Client: A tryptophan sits on a strand of my target, a phage tail protein from Phascolarctobacterium. How does my 71-residue minibinder meet it?

The target is: MKTFAFTPKSEVKRSVRYLDRTIEFESGAFQVQEVGVNPIITFQMTFESIAAEMAAVEAFYLEHRKSKRFYFNYNGEQFVCQFTSDYAPTDTWGFDERGRIIGKISVELTLRVVNL

The starting binder is: SEEEIRKELLKEVRKRLEKLIKKALEIIEKEGIDEIKLKEKFSFPSYNVILTVPGDRQQLEKNLAFLKKQN

This is the structural model for those sequences.
């Protein structure tokens, strides 16, 4: 099982969610029903670099798609993850400090922790 | 071929960047502002493309001169 070890341009956004149901009564009182026992944990990040560097990110995505597991390390903890996003890159074009045209590839990826 | 498509993409990018710089310079002069940032989004076959032209008059004129020098 391979490790997703690419450095994102953005900070990694960690999200934790439980499957819960909230019931609201006409009195204004409410109750929460816990539906799921395990948290749903996701990591969202953006990658942007020249095409040569982004080729490795794309190759990793194409190998794993949304179905194959891989390791992801976050704040000293190892997670088993799968992608939940498509690989939908954007070509960004501008100028470097010398006034030359520079093109980069930008993609946002979302990983979900797999419950074993 | 993917290489031929990317060559045509670069050609379109250069054409649009030149137009966007000229538009930026026009706005700077007309509005009397010091700097500007323009963006343009478009699709080119399977590519989503974003162009960004930021800077003051001096930087924009430098970028424009460089684009025209490419031939």
């Amino acid at each position: 099982m391979k490790t997703f070890a690419f450095t994102p341009k953005s900070e990694v956004k960690r999200s934790v969610r439980y499957l819960d149901r909230t019931i609201e009564f006409e009195s204004g009182a409410f109750q929460v029903q816990e539906v799921g026992v395990n948290p749903i944990i996701t990591f969202q990040m953006t990658f942007e670099s020249i095409a040569a560097e982004m080729a490795a990110v794309e190759a990793f995505y194409l190998e794993h798609r949304k179905s194959k597991r891989f390791y992801f390390n976050y704040n000293g903890e190892q997670f088993v993850c799968q992608f939940t996003s498509d690989y939908a890159p954007t070509d960004t074009w501008g100028f470097d400090e010398r006034g030359r045209i520079i093109g980069k590839i930008s993609v946002e990826l979302t990983l979900r922790v797999v419950n074993l | 071929s993917e290489e031929e498509i990317r060559k045509e993409l670069l050609k379109e990018v250069r054409k649009r960047l030149e137009k966007l710089i000229k538009k930026a310079l026009e706005i700077i002069e007309k509005e009397g502002i010091d700097e500007i940032k323009l963006k343009e989004k478009f699709s080119f076959p399977s590519y989503n493309v974003i162009l960004t032209v930021p800077g003051d008059r001096q930087q924009l004129e430098k970028n424009l001169a460089f684009l025209k020098k490419q031939n």

Consultant: That is target W93, covered by binder L10 and V13 from helix 1 and L51 from strand 2. This strand pairs with the target's backbone at D91 and W93, while binder L17, I21, N63 and L67 surround target F95. Every structure and binding verdict here comes from prediction, not measurement.

Client: Can you tell me whether N48E damages the interface?

Consultant: Yes, binding is predicted to suffer. In the parent, meaning the best design so far, N48 on strand 2 touches target T90 and bonds backbone to backbone with D91. The mutant has no reliable placement, perhaps because glutamate repels that aspartate.

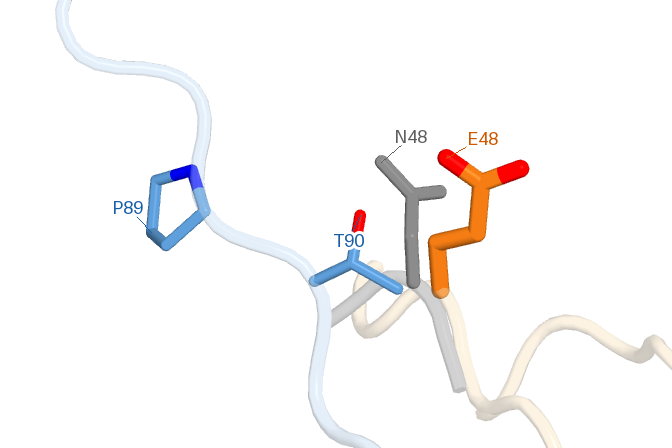
N48E is shown near target P89 and T90, with the old side chain gray, the new one orange and target residues blue. In every panel, a dashed line is a polar contact in that particular model; the text goes by what most predictions agree on, which may be fewer bonds.

Client: Do E2I, K62F and F66V cost us any binding?

Consultant: Yes, a loss is predicted. Binder E2 has no stable contact, but on helix 2, K62 grazes target E97 and R98, and F66 rests on target G99 and R100. The mutant's position is uncertain, and no single substitution can be blamed.

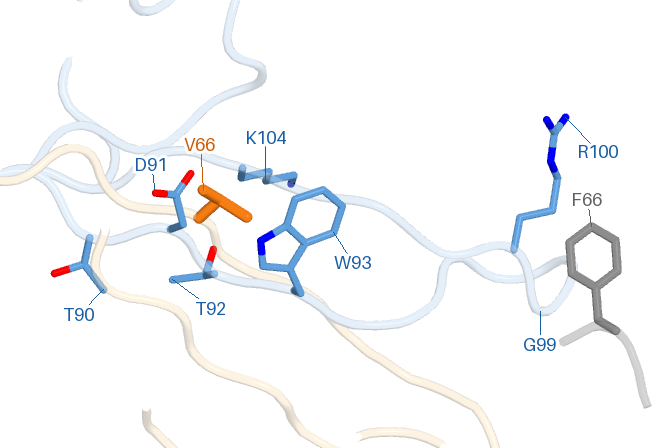
F66V is overlaid on the parent's pose, with target W93, G99 and R100.

Client: Does N63A reduce affinity?

Consultant: Yes, predicted affinity decreases. N63 on helix 2 lies against target F95. Alanine may cover the ring less well in this parent, but there is no dependable pose to check.

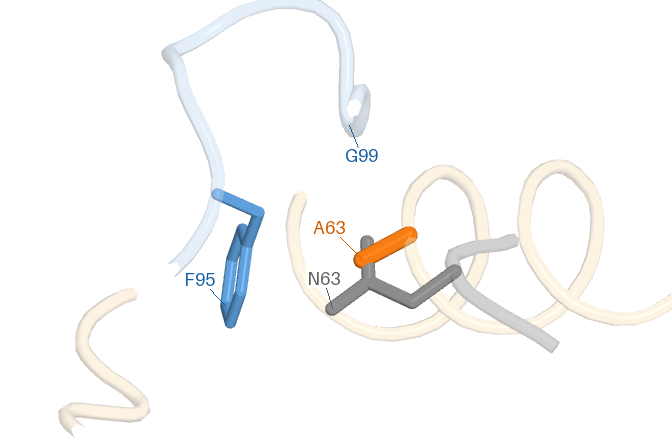
N63A appears beside target F95 and G99.

Client: Would E2I, P45G and S46N hurt how the binder sticks?

Consultant: No, they are predicted to help greatly, and this mutant becomes the parent. None of the old residues has a lasting contact. Now I2 on helix 1 nestles against the target helix at E58, A59 and L62, and loop residue N46 hydrogen-bonds to the backbone of target Y87. G45 still has no steady partner.

Binder R6 also gains target I105, while binder Y47 hydrogen-bonds to target E58 and leans on P89. Isoleucine plausibly suits a partly nonpolar patch whose E58 would repel glutamate, and glycine may free the loop, but their contributions cannot be separated here.

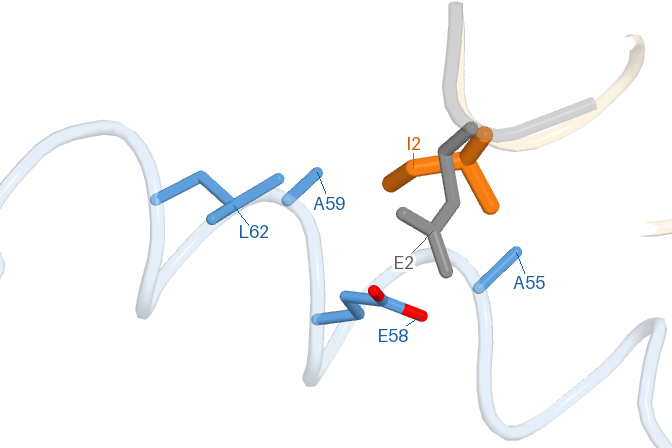
E2I is shown with target A55, E58, A59 and L62, the old binder overlaid on the new pose.

Client: Do L51D, K62Y and L67V damage the interface?

Consultant: Yes, modelled binding suffers badly. In the parent, L51, K62 and L67 meet target W93, R98 and F95, respectively. The mutant cannot be placed reliably; burying aspartate against tryptophan is one possible cause.

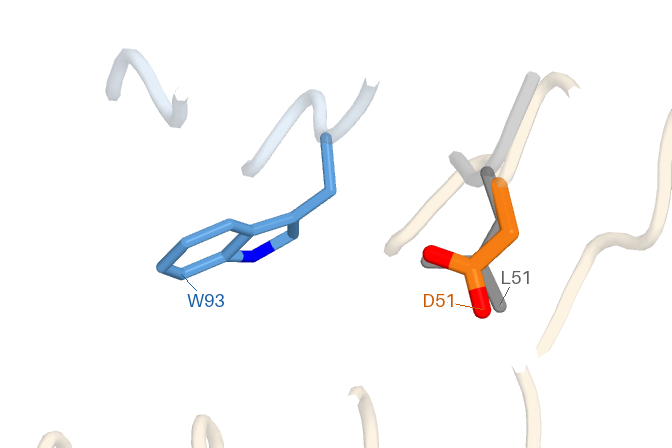
L51D is superimposed on the parent's pose beside target W93.

Client: Does I2H cost us anything?

Consultant: Yes, a large loss of binding is predicted. Histidine touches and hydrogen-bonds to target E58, but gives up isoleucine's contact with A59 and L62. Nonpolar coverage of this helix seems worth more than the added bond.

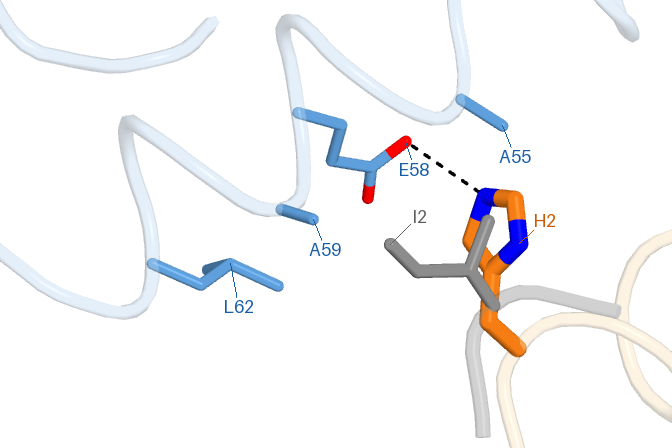
I2H is drawn with target A55, E58, A59 and L62.

Client: Do L9R, N46I, V49F and N63Q reduce affinity?

Consultant: Yes, computed affinity falls sharply. Binder L9 and V49 only brush target D91, with V49 also near W93, and binder N63 meets target F95. Isoleucine cannot offer N46's side-chain hydrogen bond to target Y87, though without a trustworthy pose the cause stays open.

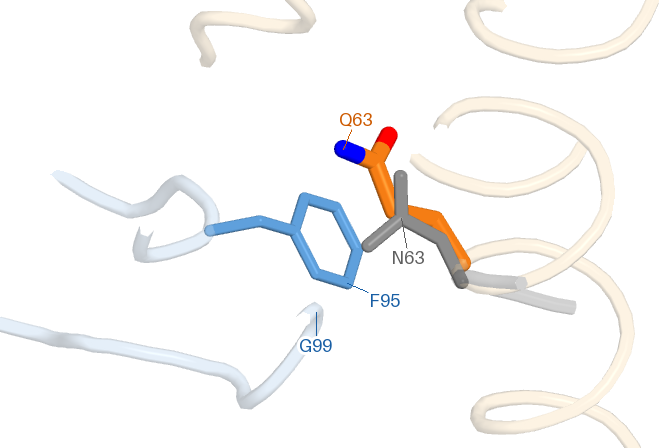
N63Q appears with target F95 and G99.

Client: Would I50L, P54A, N63E and F66V hurt binding?

Consultant: Yes, they are predicted to hurt a lot. Binder L50 keeps the strand pairing and its contact with target T92 but loses T90. In the loop, A54 gives up target F95, which E63 still touches, and V66 merely skims target G99. Although binder V49 gains target D91, thinner packing overall may explain the drop.

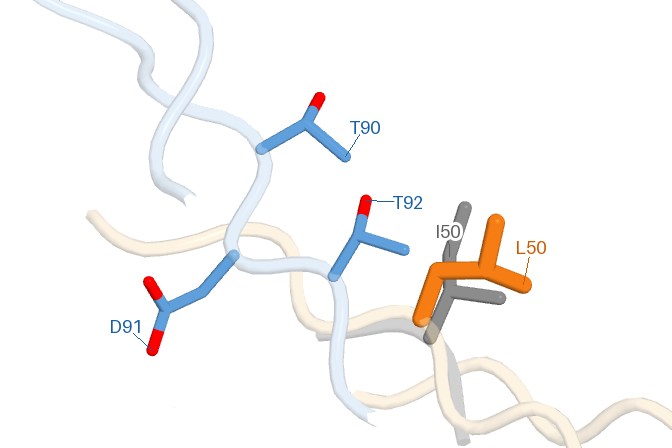
I50L is shown against target T90, D91 and T92.

Client: Can you tell me whether Y47I, I50M and K62V damage the interface?

Consultant: Yes, binding is expected to suffer severely, and no clear pose emerges. The parent uses Y47 at target E58 and P89, I50 at target T90 and T92, and K62 at target R98. Losing tyrosine's hydrogen-bonding hydroxyl may contribute.

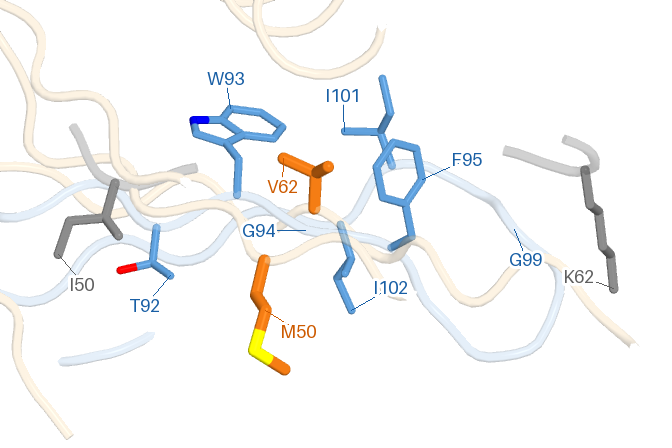
I50M and K62V are laid onto the parent's pose, with target T92, W93, F95 and G99.

Client: Does I21L cost us any binding?

Consultant: No, it gains predicted binding and is carried forward. Either side chain reaches target F95 from helix 1. Elsewhere, binder K62 gains a hydrogen bond to the backbone of target E97, while binder L67 loses target F95. Leucine's different branching may fit better, but the contacts do not settle why.

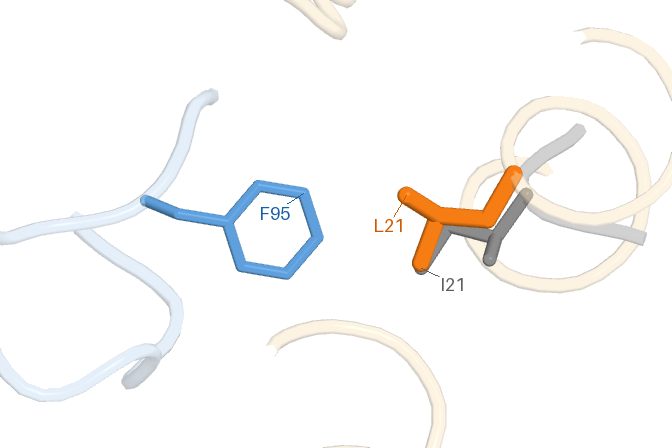
I21L sits beside target F95.

Client: Does Y47R reduce affinity?

Consultant: Yes, predicted affinity drops steeply. On strand 2, arginine keeps tyrosine's contact with target P89 and forms salt bridges with E58 and D91, and binder N48 gains target T90. However, binder R6 loses both its salt bridge to target D91 and its contact with I105. The arginines may be competing for one aspartate.

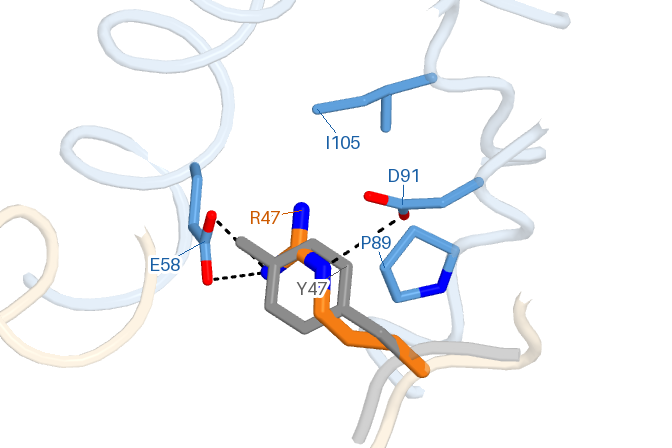
Y47R is shown among target E58, P89, D91 and I105.

Client: Would V13M, N46F, N63L and L67Y hurt how it sticks?

Consultant: Yes, heavily, by prediction. In the parent, V13 meets target W93, N46 bonds to target Y87, N63 meets target F95 and L67 grazes target I101. Crowding or the missing N46 amide could matter, but the mutant's arrangement is unresolved.

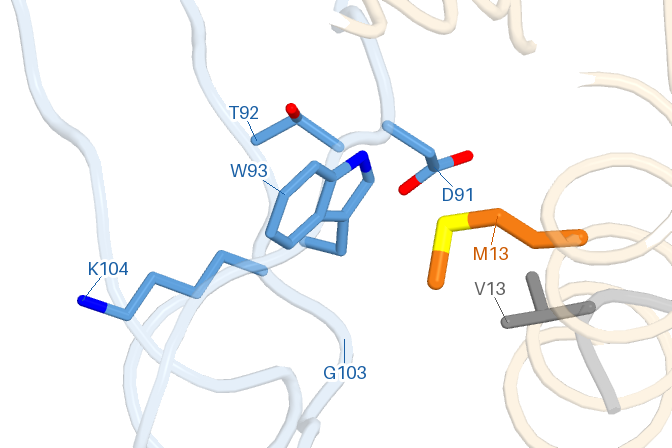
V13M appears with target D91, T92 and W93.

Client: Do V13L, N48H, L51Y and F66W damage the interface?

Consultant: Yes, modelled binding is far weaker. Binder V13 and L51 flank target W93, N48 pairs with target P89 and D91, and F66 covers target G99 and R100. Every replacement is bigger and may overfill its space, though no convincing pose confirms that.

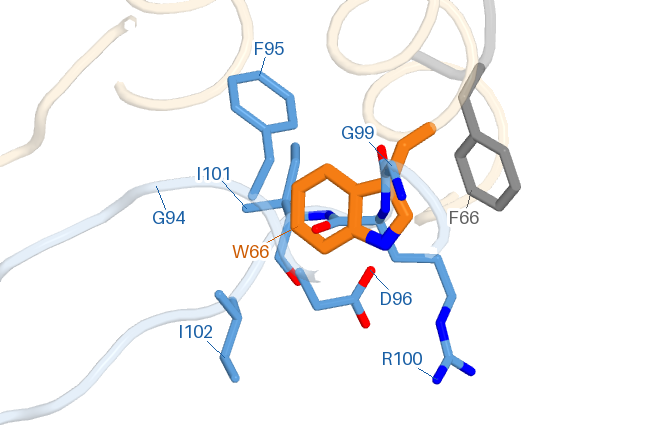
F66W is overlaid on the parent's pose near target F95, G99 and R100.

Client: Do I2R, N48F and V49H cost us anything?

Consultant: Yes, much of the predicted binding. R2 leaves the target helix, and F48 loses the backbone bonds to target P89 and D91. Binder R6 and N46 lose their partners too. H49 now presses on target D91 and W93 and hydrogen-bonds to the latter, apparently too little compensation.

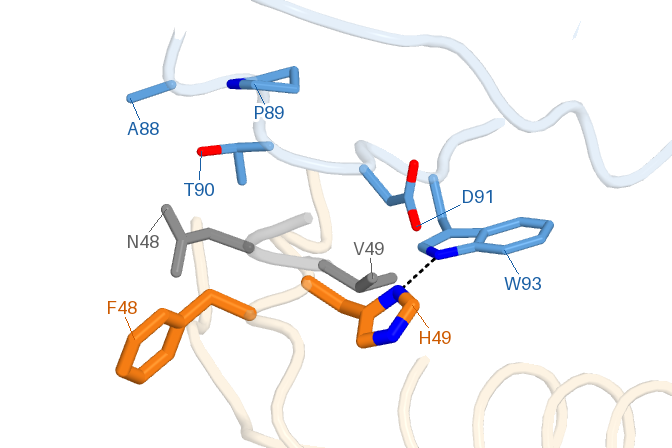
N48F and V49H are drawn with target P89, T90, D91 and W93.

Client: Do L17M, R57K, N63A and F66V reduce affinity?

Consultant: No, predicted affinity increases, making this the parent. M17 on helix 1 keeps leucine's contacts with target F95 and I101 and adds W93, plausibly through its longer, flexible chain. Binder A63 still meets target F95, V66 still covers target G99 and R100, and position 57 remains without a steady partner.

Binder P54 gains target F95 and K62 gains target G99, while R14 loses target I101. No substitution earns sole credit. Since N63A alone fares worse in the starting design, its effect may depend on its neighbours or be outweighed here.

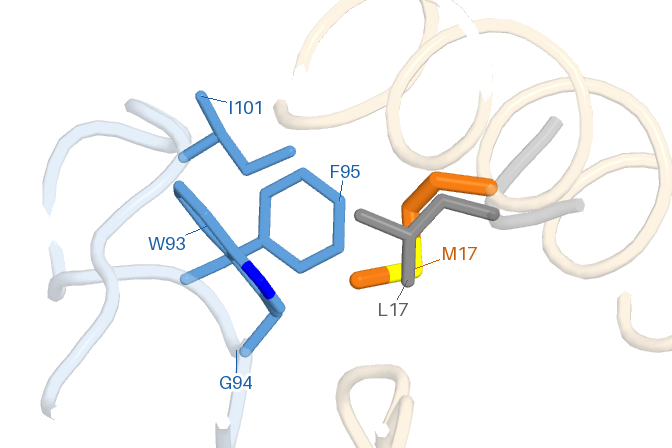
L17M is shown with target W93, G94, F95 and I101.

Client: Would N46L, T52N and V53E hurt binding?

Consultant: Yes, they are predicted to hurt greatly, leaving no credible pose. Leucine removes the amide that bonds to target Y87. Binder T52 pairs with target W93 and V53 skims target F95; replacing these beta-branched residues may destabilize strand 2.

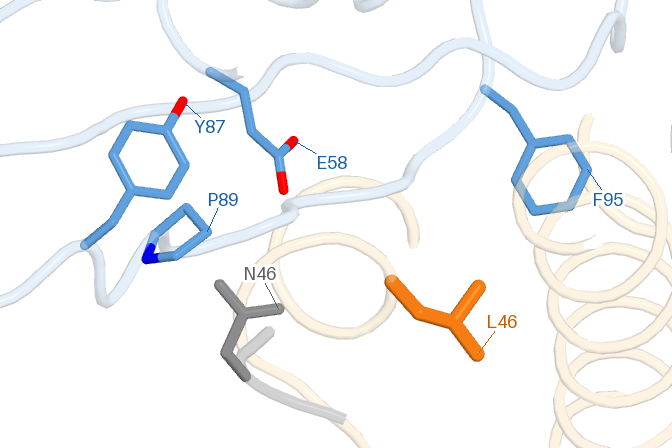
N46L is laid onto the parent's pose, with target E58, Y87 and P89.

Client: Do I2M, R6V, L10P and Y47G damage the interface?

Consultant: Yes, computed binding suffers severely. Binder I2 and Y47 engage the target helix, R6 bridges to target D91, and L10 covers target W93. The mutant's placement is uncertain, but valine removes a charge, glycine removes a ring, and proline probably disrupts helix 1.

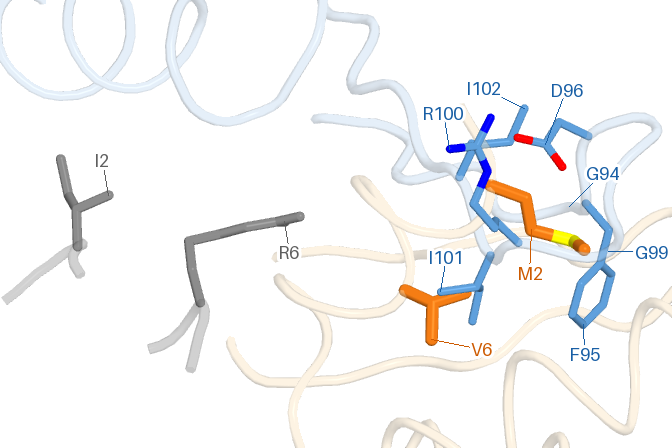
I2M and R6V are overlaid on the parent's pose, with target F95, G99, R100 and I101.

Client: Do I2L, M17R and K62E cost us binding?

Consultant: Yes, a large loss is expected, with no settled pose. Leucine reshapes the contact with the target helix, and arginine puts charge where M17 meets target W93, F95 and I101. Glutamate also reverses K62's charge beside target E97. Any of these could contribute.

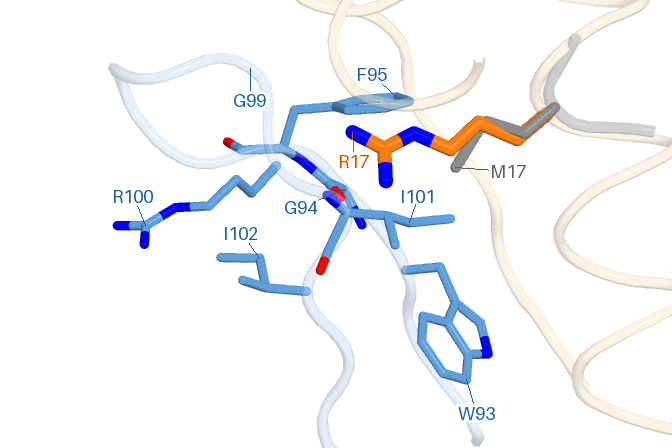
M17R is superimposed on the parent's pose near target W93, F95 and I101.

Client: Do I2H, V13Y, M17T and Y47L reduce affinity?

Consultant: Yes, predicted affinity falls a long way. They alter I2 and Y47 at the target helix, and V13 and M17 at target W93. The new contacts are uncertain, though I2H is already unfavorable alone.

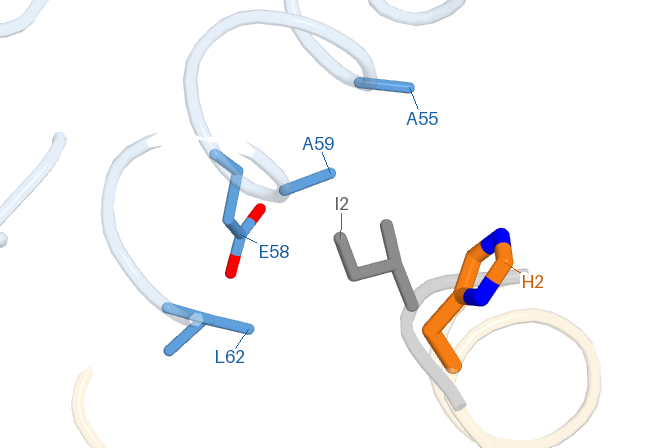
I2H is laid onto the parent's pose beside target A55, E58, A59 and L62.

Client: Which design is best overall?

Consultant: The one carrying E2I, L17M, I21L, P45G, S46N, R57K, N63A and F66V. It is predicted to bind far better than the start, with a confidently modelled interface.

Its sequence is: SIEEIRKELLKEVRKRMEKLLKKALEIIEKEGIDEIKLKEKFSFGNYNVILTVPGDKQQLEKALAVLKKQN

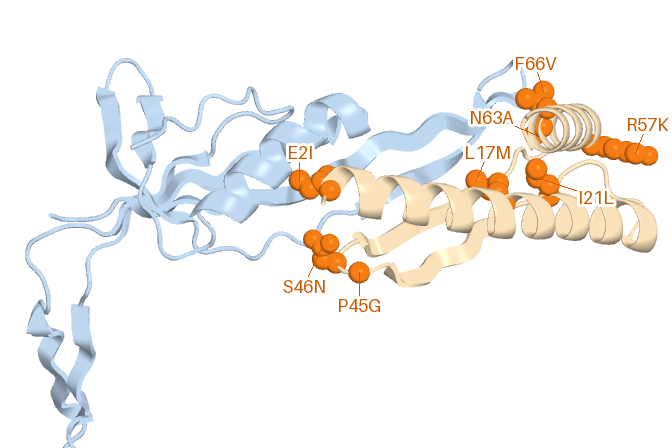
The final complex shows the target in pale blue and the binder in pale orange, with side chains changed from the start as orange spheres.

Client: So what does this target want from a binder?

Consultant: The predictions favor a strand pairing with target P89, D91 and W93 through binder positions 48, 50 and 52. Around it they favor moderately sized nonpolar side chains: L10, V13, M17 and L51 on target W93, and M17 and L21 on target F95. Binder K62 reaches the target's E97 loop, and small residues at 63 and 66 are tolerated in the final combination.

At the other end, they favor isoleucine at 2 against the target helix, arginine at 6 for target D91, an amide at 46 for the backbone of target Y87, and tyrosine at 47 for target E58 and P89.

They disfavor histidine at 2, arginine at 47 and glutamate at 48. Less certainly, since those substitutions come in groups, they discourage charge or much extra bulk against target W93. A new polar bond seems a poor trade when it displaces established packing or an existing salt bridge.